Recognition of a bacterial spermine/spermidine acetyltransferase by a helical minibinder

The target, spermine/spermidine acetyltransferase: MGERVELRDITDANRDAVRALKLDPEQEELVASNEESLDEAEHDPGARPRAIYAGDRLVGFIMYDAGEPDDDPREAQIYRFMIDQSAQGSGYGRAALLATIEEIRGIGGIAKIEIGYMPENPVTKVFYESVGFVEVGLDEDGEMVAELSL

The starting binder, of 67 residues: EEDEEDEEARDILAFLRILKRKIERLIRKVRRALQRSDDGEDREELERILFILKFIKALIKIAEELV

This is the structural model for those sequences.
Amino acid sequence: MGERVELRDITDANRDAVRALKLDPEQEELVASNEESLDEAEHDPGARPRAIYAGDRLVGFIMYDAGEPDDDPREAQIYRFMIDQSAQGSGYGRAALLATIEEIRGIGGIAKIEIGYMPENPVTKVFYESVGFVEVGLDEDGEMVAELSL
Amino acid sequence: EEDEEDEEARDILAFLRILKRKIERLIRKVRRALQRSDDGEDREELERILFILKFIKALIKIAEELV
């Protein structure tokens, strides 16, 4: 039995709590803040920000775009993903990623999911490979790009 | 006032980030096309397009720093 999480909408009731989620300082320098991500989502109708809950506990944040419906192939991208520092190490990250993959699969018509991460972060590499992502190469910013075929 | 100027800066930054992401999507599409290309002329054109997209992305990143 794996840990169970639920993806929920970002609402006025939980927005401040999502912004308050914390990473340790080293991780904060490597990822955009949740405030930046929520600002982007307000101006991008294609953005899909999701709060991650374990029961009633807010434990993280994930955001993706589902690609454009007219694209062929249509490709989604997960471009924000964090688990609060206090909730790390409990399996919530894997559960959230799997739940997000299934949510994207349920949209239909999406051929693959892409993610990016800094190649010097070995924990992140093993984590994404464990759910089936395959590395395809570095992008122009030096981030590793990995894909999961749906 | 000052609150309005801060809100405008956040809006501009959000727009630049959205634009950057759309350019990144185009970059990915061109890279996939390069992976499929066998023809030298098609490859050269795709590489020119890729260079232009990367240049535009770099300009967006500079604009983000200026806001």
């Amino acid at each position: 039995m794996g840990e169970r999480v639920e993806l929920r909408d970002i609402t006025d009731a939980n927005r401040d709590a999502v912004r308050a989620l914390k990473l340790d300082p080293e991780q904060e320098e490597l990822v955009a803040s949740n405030e930046e991500s929520l600002d982007e989502a307000e101006h991008d109708p294609g953005a899909r920000p999701r709060a991650i809950y374990a029961g009633d506990r807010l434990v993280g944040f994930i955001m993706y775009d589902a690609g454009e419906p007219d694209d062929d192939p249509r490709e989604a991208q997960i471009y924000r993903f964090m688990i609060d520092q206090s909730a790390q190490g409990s399996g919530y990250g894997r559960a959230a990623l799997l739940a997000t993959i299934e949510e994207i699969r349920g949209i239909g018509g999406i051929a693959k999911i892409e993610i990016g991460y800094m190649p010097e972060n070995p924990v992140t590499k093993v984590f994404y490979e464990s759910v089936g992502f395959v590395e395809v190469g570095l992008d122009e910013d030096g981030e590793m790009v990995a894909e999961l075929s749906l | 006032e000052e609150d309005e100027e801060d809100e405008e800066a956040r809006d501009i930054l959000a727009f630049l980030r959205i634009l950057k992401r759309k350019i990144e999507r185009l970059i990915r599409k061109v890279r996939r096309a390069l992976q499929r290309s066998d023809d030298g002329e098609d490859r050269e054109e795709l590489e020119r397009i890729l260079f232009i997209l990367k240049f535009i992305k770099a300009l967006i990143k500079i604009a983000e720093e200026l806001v």

The site was strongly acidic. A target helix presented Glu35, Glu36, Asp39, Glu40 and His43, with Asp44 just beyond. Target strands supplied Asp65, Glu75, Gln77, Tyr79, Glu114, Val145 and Glu147, and a loop carried Glu140 and Asp141. The binder laid its first helix across these regions, while its second helix met the loop.

All structures and outcomes here were predicted by computation, and none was measured. Mutations were always in the binder, and each candidate was made from, and compared with, the best design so far.

(1) The mutation p.Glu24Leu replaced a first-helix glutamate lying close to the like charges of target Glu140 and Asp141. The modelled interface improved, and the mutation was carried forward. Leu24 rested against both residues. Relief of repulsion probably outweighed the salt bridges lost elsewhere, and binder Arg21 also gained a hydrogen bond to target Gln77.

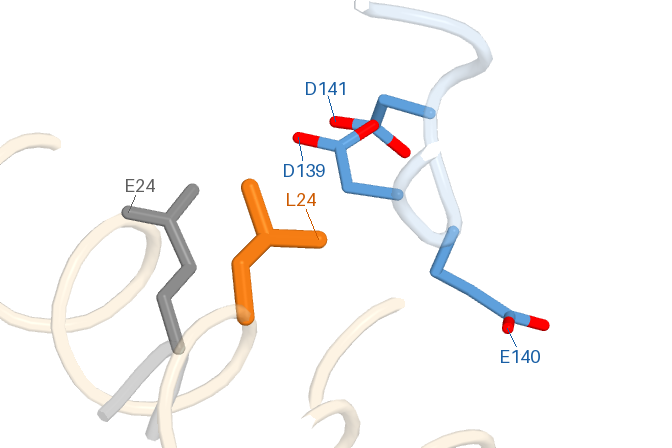
The p.Glu24Leu mutation, old side chain gray and new orange, with target Asp139, Glu140 and Asp141 in blue. Dashes in these pictures mark polar contacts in a single prediction; some don't hold up in repeat predictions, and the text doesn't count them.

(2) In p.Ala14Leu/p.Arg21Tyr/p.Leu24Gln, the alanine had touched target Asp39 and Glu40, and the leucine the acidic loop. The arginine had paired with target Asp44 and Asp65 and contacted Gln77 and Tyr79. Predicted binding was essentially unchanged, and the candidate was set aside. Leu14 reached target His43, while Gln24 only grazed the loop. Tyr21 hydrogen-bonded to target Asp65 and lay against Gln77 and Tyr79, perhaps doing part of the arginine's work.

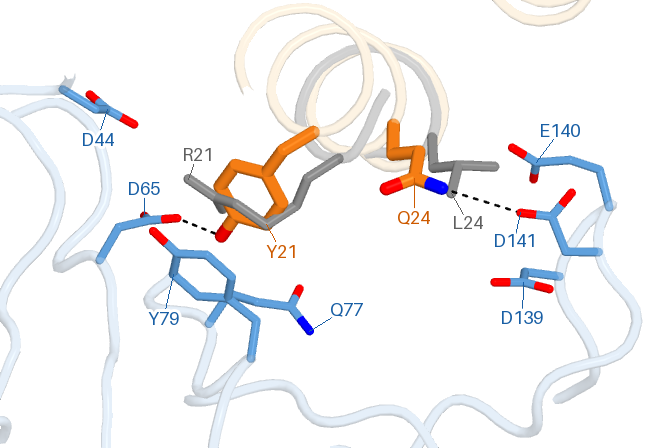
Mutations p.Arg21Tyr/p.Leu24Gln with target Asp44, Asp65, Gln77, Tyr79, Glu140 and Asp141.

(3) The candidate p.Ala14Leu/p.Arg25Tyr/p.Arg28Met/p.Arg31Lys changed the same alanine and three first-helix arginines. Arg25 had formed salt bridges with target Asp65 and Glu114, Arg28 with Glu114, and Arg31 with Glu140. The predicted effect was strongly negative. No reliable binding arrangement emerged, so there were no new contacts to read. Removing two positive charges near target Glu114 was a plausible cause.

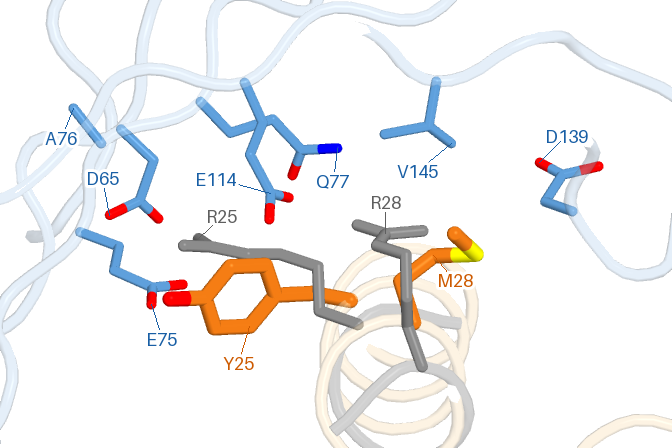
Mutations p.Arg25Tyr/p.Arg28Met with target Asp65, Gln77, Glu114 and Val145.

(4) With p.Ala14Ser/p.Arg21Val/p.Arg25Ser/p.Ile27Met, both arginines paired with target Asp65 were exchanged, along with the alanine at the target helix and an isoleucine against target Glu140. The set was predicted to destabilize the complex greatly. The binder could not be placed with confidence, possibly because short, neutral side chains could neither reach nor balance the acids around Asp65.

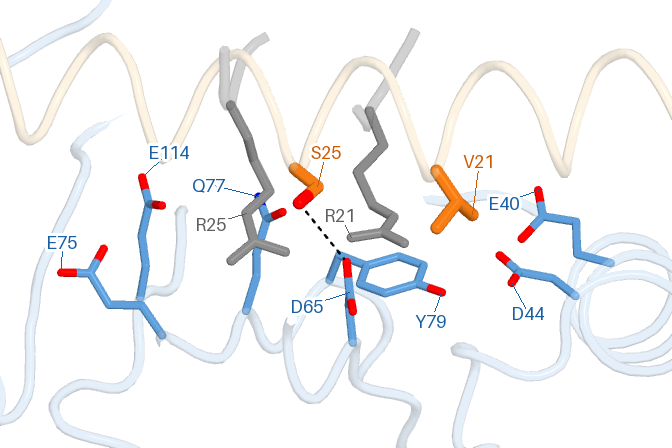
Mutations p.Arg21Val/p.Arg25Ser with target Asp44, Asp65, Gln77, Tyr79 and Glu114.

(5) Before p.Ile18Val/p.Arg25Met/p.Lys57Leu, Ile18 touched target Glu40, His43 and Asp44, Arg25 bridged Asp65 and Glu114, and second-helix Lys57 paired with target Asp141. Expected affinity stayed about the same, and the set was not kept. Val18 lost target His43, while Met25 and Leu57 retained only packing, against Gln77 and Glu140 respectively. New bonds from binder Lys20 and Lys61 to the acidic loop may have compensated.

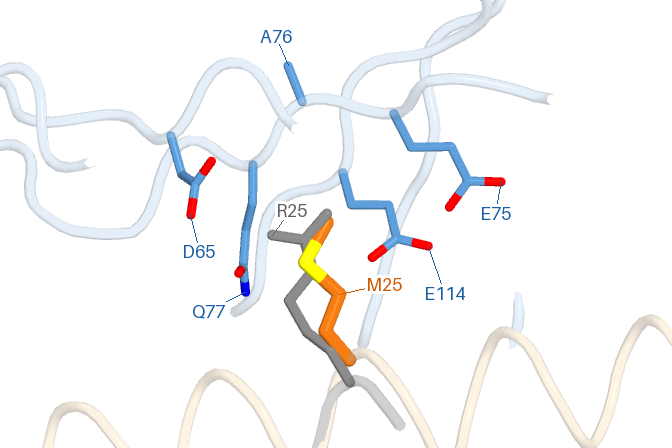
The p.Arg25Met mutation with target Asp65, Glu75, Gln77 and Glu114.

(6) Alone, p.Arg28Met replaced an arginine that paired with target Glu114 and leaned on Val145. The predicted effect was neutral, and arginine stayed. Methionine settled against target Val136, Gly137, Leu138 and Val145, suggesting that contact with this nonpolar patch could repay the lost salt bridge.

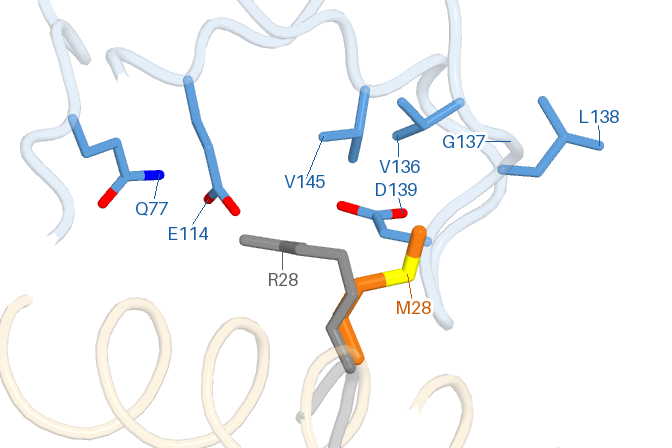
The p.Arg28Met mutation with target Glu114, Val136, Gly137, Leu138 and Val145.

(7) On the second helix, p.Lys54Arg exchanged a lysine that lay against target Glu140 and paired with its charge. Predicted binding was unchanged, so lysine remained. Arginine preserved the salt bridge, and either cation apparently served.

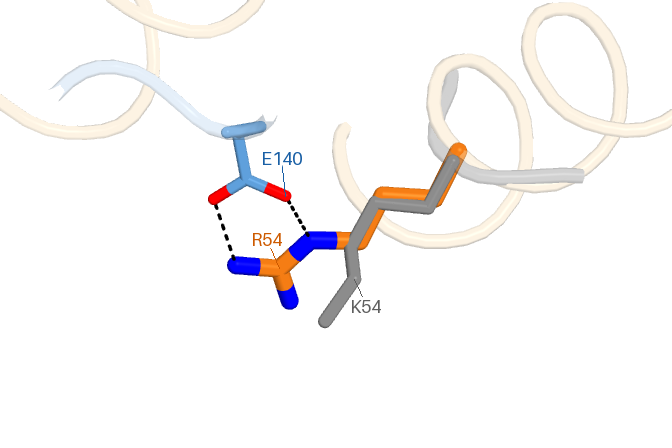
The p.Lys54Arg mutation beside target Glu140.

(8) The mutation p.Ile18Met put an unbranched chain where isoleucine had met target Glu40, His43 and Asp44. The modelled interface neither improved nor deteriorated, and the mutation was not adopted. Met18 touched only Asp44, which implied that broad packing at this position was dispensable.

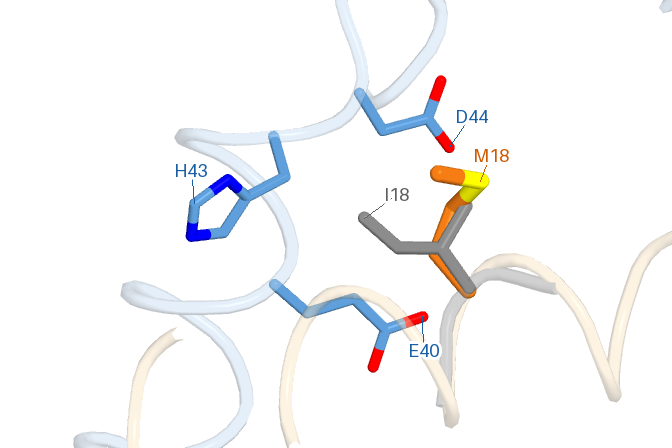
The p.Ile18Met mutation with target Glu40, His43 and Asp44.

(9) The candidate p.Lys20Ser/p.Arg21Val/p.Arg28Val/p.Arg32Asn altered four basic residues of the first helix. Lys20 had merely brushed target Asp141, whereas Arg21 had paired with Asp44 and Asp65, Arg28 with Glu114, and Arg32 with Glu75, Glu114 and Glu147. Predicted binding was sharply reduced. No dependable placement was found, probably because so much complementary charge had gone, although no single mutation could be blamed.

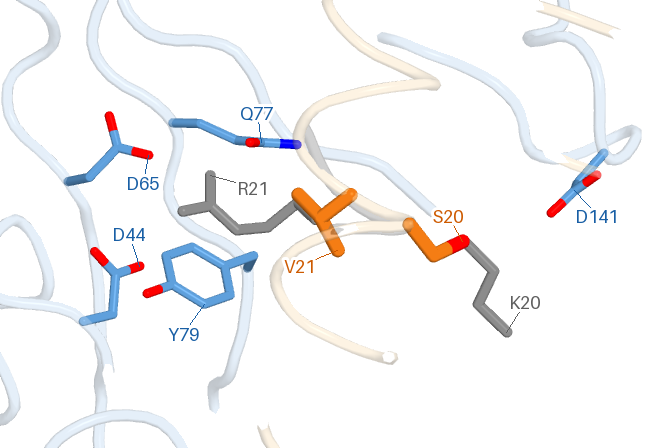
Mutations p.Arg21Val/p.Lys20Ser, overlaid on the earlier design's pose, with target Asp44, Asp65, Gln77, Tyr79 and Asp141.

(10) In p.Lys54Asp, the lysine paired with target Glu140 became an acid. This was expected to reduce affinity. Asp54 sat close to the like charge of Glu140. Since arginine had been tolerated, the sign of the charge seemed to matter more here than the exact side chain.

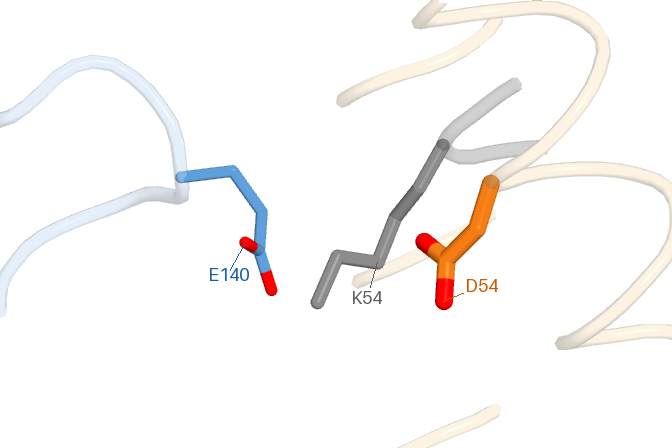
The p.Lys54Asp mutation beside target Glu140.

(11) The mutation p.Arg25Leu replaced the arginine that bridged target Asp65 and Glu114, hydrogen-bonded to the Glu75 backbone and touched Gln77. The modelled interface deteriorated. Leucine kept only the Gln77 contact, pointing to the value of the guanidinium group. In candidate 5, the accompanying mutations or methionine's flexibility may have masked a similar loss.

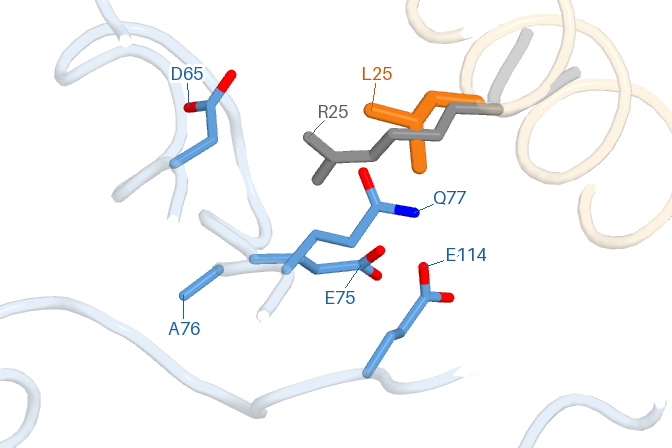
The p.Arg25Leu mutation with target Asp65, Glu75, Gln77 and Glu114.

(12) The candidate p.Ile18Val/p.Arg31Gln/p.Glu44Lys/p.Lys57Leu changed the isoleucine at the target helix and the arginine and lysine paired with target Glu140 and Asp141, respectively. Binder Glu44, on the second helix, had no lasting target contact. Predicted binding was improved, and all four mutations were carried forward. Val18 touched target Glu40 and Asp44, while Gln31 hydrogen-bonded to Glu140 and Leu57 rested against it. Lys44 found no partner. These contacts did not clearly explain the gain, though comparison with candidate 5 suggested that keeping Arg25 helped.

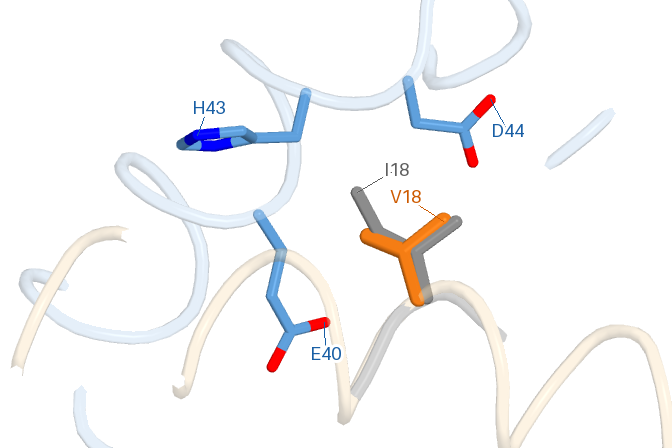
The p.Ile18Val mutation with target Glu40, His43 and Asp44.

(13) Before p.Phe15Leu/p.Leu24Ile/p.Arg25Glu/p.Lys54Ala, Phe15 skimmed target His43, Leu24 lay on the acidic loop, Arg25 paired with target Asp65, and Lys54 with Glu140. A large loss of affinity was predicted. The binder's position became uncertain. Reversing the charge at position 25 while removing another cation probably contributed.

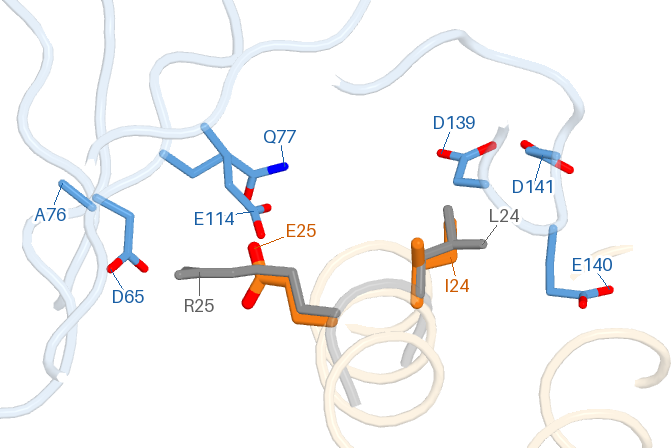
Mutations p.Arg25Glu/p.Leu24Ile, overlaid on the earlier design's pose, with target Asp65, Gln77, Glu114, Glu140 and Asp141.

(14) In p.Phe15Ile/p.Lys20His/p.Arg48Glu, the phenylalanine and lysine had scarcely reached target His43 and Asp141, respectively, and the second-helix arginine had no regular target partner. The combination was predicted to stabilize the complex and became the best design so far. Ile15 packed against target His43 and His20 hydrogen-bonded to Asp141, while Glu48 stayed unengaged. Binder Arg25 also regained a salt bridge to target Glu114 that had lapsed in candidate 12. Firmer contacts at marginal positions probably helped, though no mutation was tested alone.

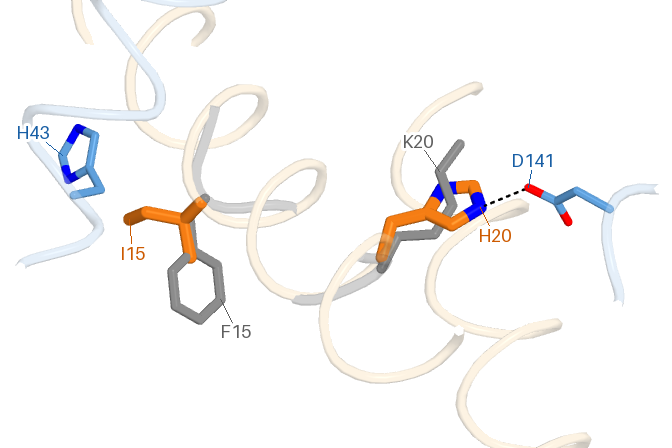
Mutations p.Lys20His/p.Phe15Ile with target His43 and Asp141.

(15) The set p.Arg25Glu/p.Ile27Val/p.Lys61Leu replaced the arginine between target Asp65 and Glu114, the isoleucine on Glu140, and a second-helix lysine paired with Asp141. The predicted effect was negative. Val27 still touched target Glu140, but Leu61 disengaged and Glu25 faced the like charge of target Glu75. Lost salt bridges and added repulsion were the likely causes.

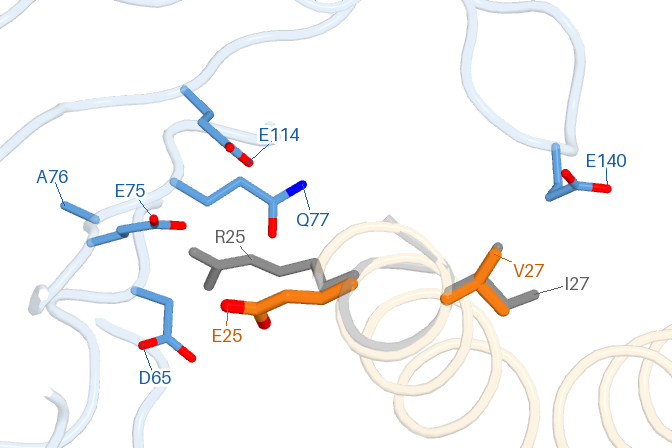
Mutations p.Arg25Glu/p.Ile27Val with target Asp65, Glu75, Glu114 and Glu140.

(16) For p.Val18Thr/p.Lys22Met/p.Leu24Phe/p.Ile27Leu, all in the first helix, the valine had touched target Glu40 and Asp44, the lysine had paired with Asp44, and the other two had lain on the acidic loop. The modelled interface deteriorated markedly. Thr18 kept only target Asp44, Met22 lost the salt bridge, Phe24 extended to target Asp139, and Leu27 stayed on Glu140. Binder Arg21 left target Gln77 and hydrogen-bonded to Tyr79. The bulkier ring and lost charge may together have disturbed the seating of the helix.

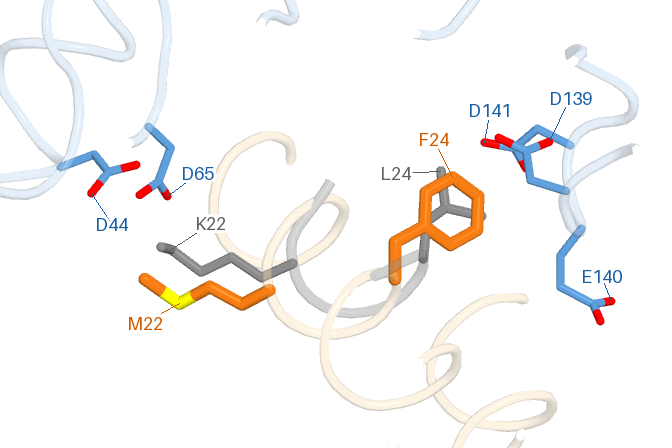
Mutations p.Leu24Phe/p.Lys22Met with target Asp44, Asp65, Asp139, Glu140 and Asp141.

(17) The candidate p.Ala14Arg/p.Arg28His/p.Lys29Arg/p.Lys61Arg changed the alanine on target Asp39 and Glu40, the arginine paired with Glu114, a lysine grazing Asp71, and another paired with Asp141. Predicted binding was reduced. Arg14 formed a salt bridge with target Asp39, and Arg29 and Arg61 bonded to the backbone of target Pro73 and Glu140, respectively. His28 kept only target Val145. Having neither arginine's salt bridge nor methionine's wider packing, it may have cost more than the other mutations supplied.

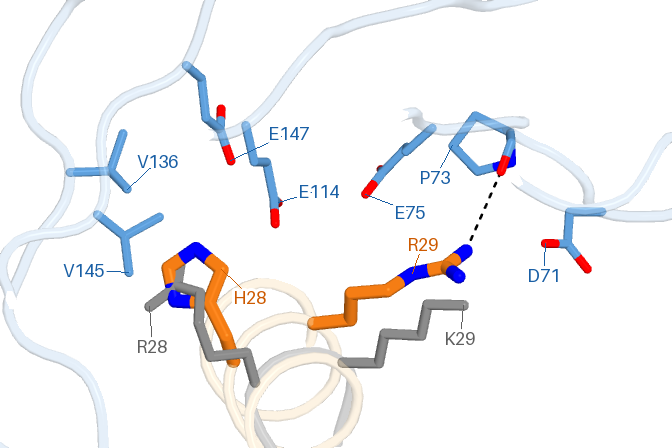
Mutations p.Arg28His/p.Lys29Arg with target Asp71, Pro73, Glu114 and Val145.

(18) The mutation p.Asp42Glu lengthened a second-helix acid that made no persistent contact with the target. Expected affinity was unaltered, and aspartate was retained. Glutamate likewise found no partner, so preserving the charge outside the interface presumably changed little.

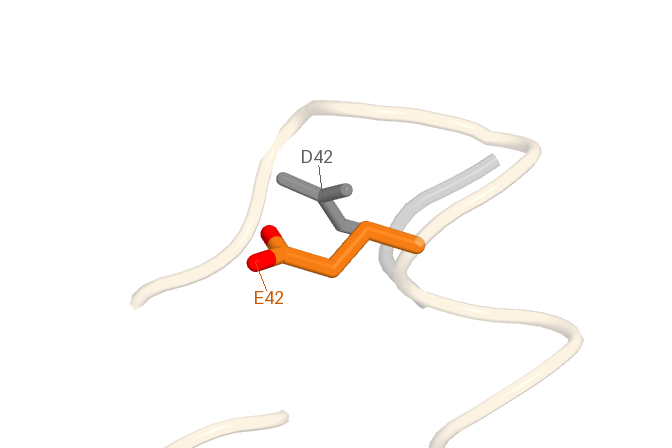
The p.Asp42Glu mutation, with no target residue near enough to be drawn.

(19) Before p.Arg10Glu/p.His20Leu/p.Ile27Lys/p.Lys29Ala, first-helix Arg10 paired with target Glu35, His20 bonded to Asp141, Ile27 lay on Glu140, and Lys29 brushed Asp71. The set was predicted to destabilize the complex severely. Lys27 gained a salt bridge to target Glu140, but the other three new residues made no stable contact, and binder Leu24 lost its packing on the loop. One added ion pair at position 27 apparently could not offset losses spread along the helix.

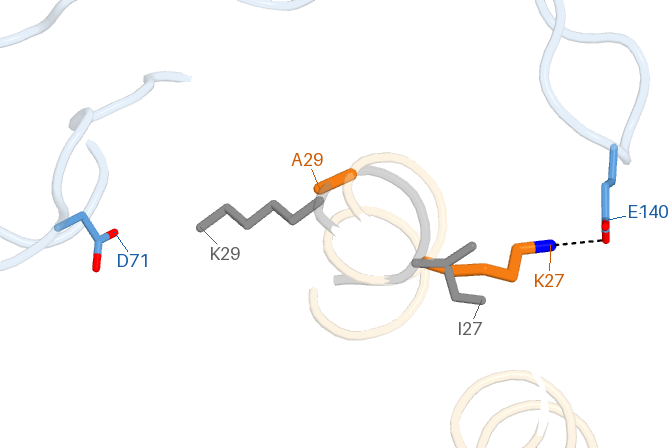
Mutations p.Ile27Lys/p.Lys29Ala with target Asp71 and Glu140.

The best design overall was candidate 14, which differed from the start by p.Phe15Ile/p.Ile18Val/p.Lys20His/p.Glu24Leu/p.Arg31Gln/p.Glu44Lys/p.Arg48Glu/p.Lys57Leu. Its interface was modelled with confidence, and its predicted binding was greatly improved over that of the starting binder.

Its sequence: EEDEEDEEARDILAILRVLHRKILRLIRKVQRALQRSDDGEDRKELEEILFILKFILALIKIAEELV

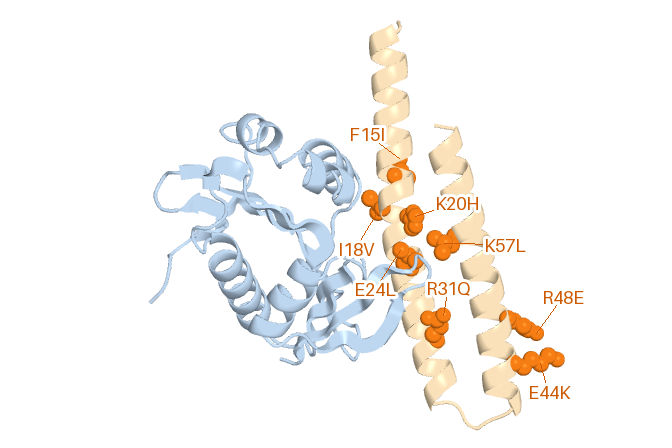
The whole final complex, target pale blue and binder pale orange, with side chains that differ from the start as orange spheres.

The predictions favored a basic first helix laid across the target's acids. At its center, binder Arg21 and Arg25 converged on target Asp65 and Gln77, supported by salt bridges from Arg10, Lys22, Arg28 and Arg32. Position 25 was best served by arginine. Position 28 accepted either arginine, for target Glu114, or methionine, for the adjacent nonpolar patch. Tyrosine was tolerated at position 21 in one combination.

Around target Glu140 and Asp141, the predictions favored a mixture: leucine at binder position 24, aliphatic packing at 27 and 57, hydrogen bonding from 20 and 31, and cations at 54 and 61. Compact nonpolar residues at binder positions 14, 15 and 18 suited the target helix. Of these preferences, only those at 24 and 54 rested on single mutations that shifted the outcome. The predictions disfavored acids at binder positions 24 and 54, and probably at 25, and they weighed heavily against combinations that stripped several central arginines at once.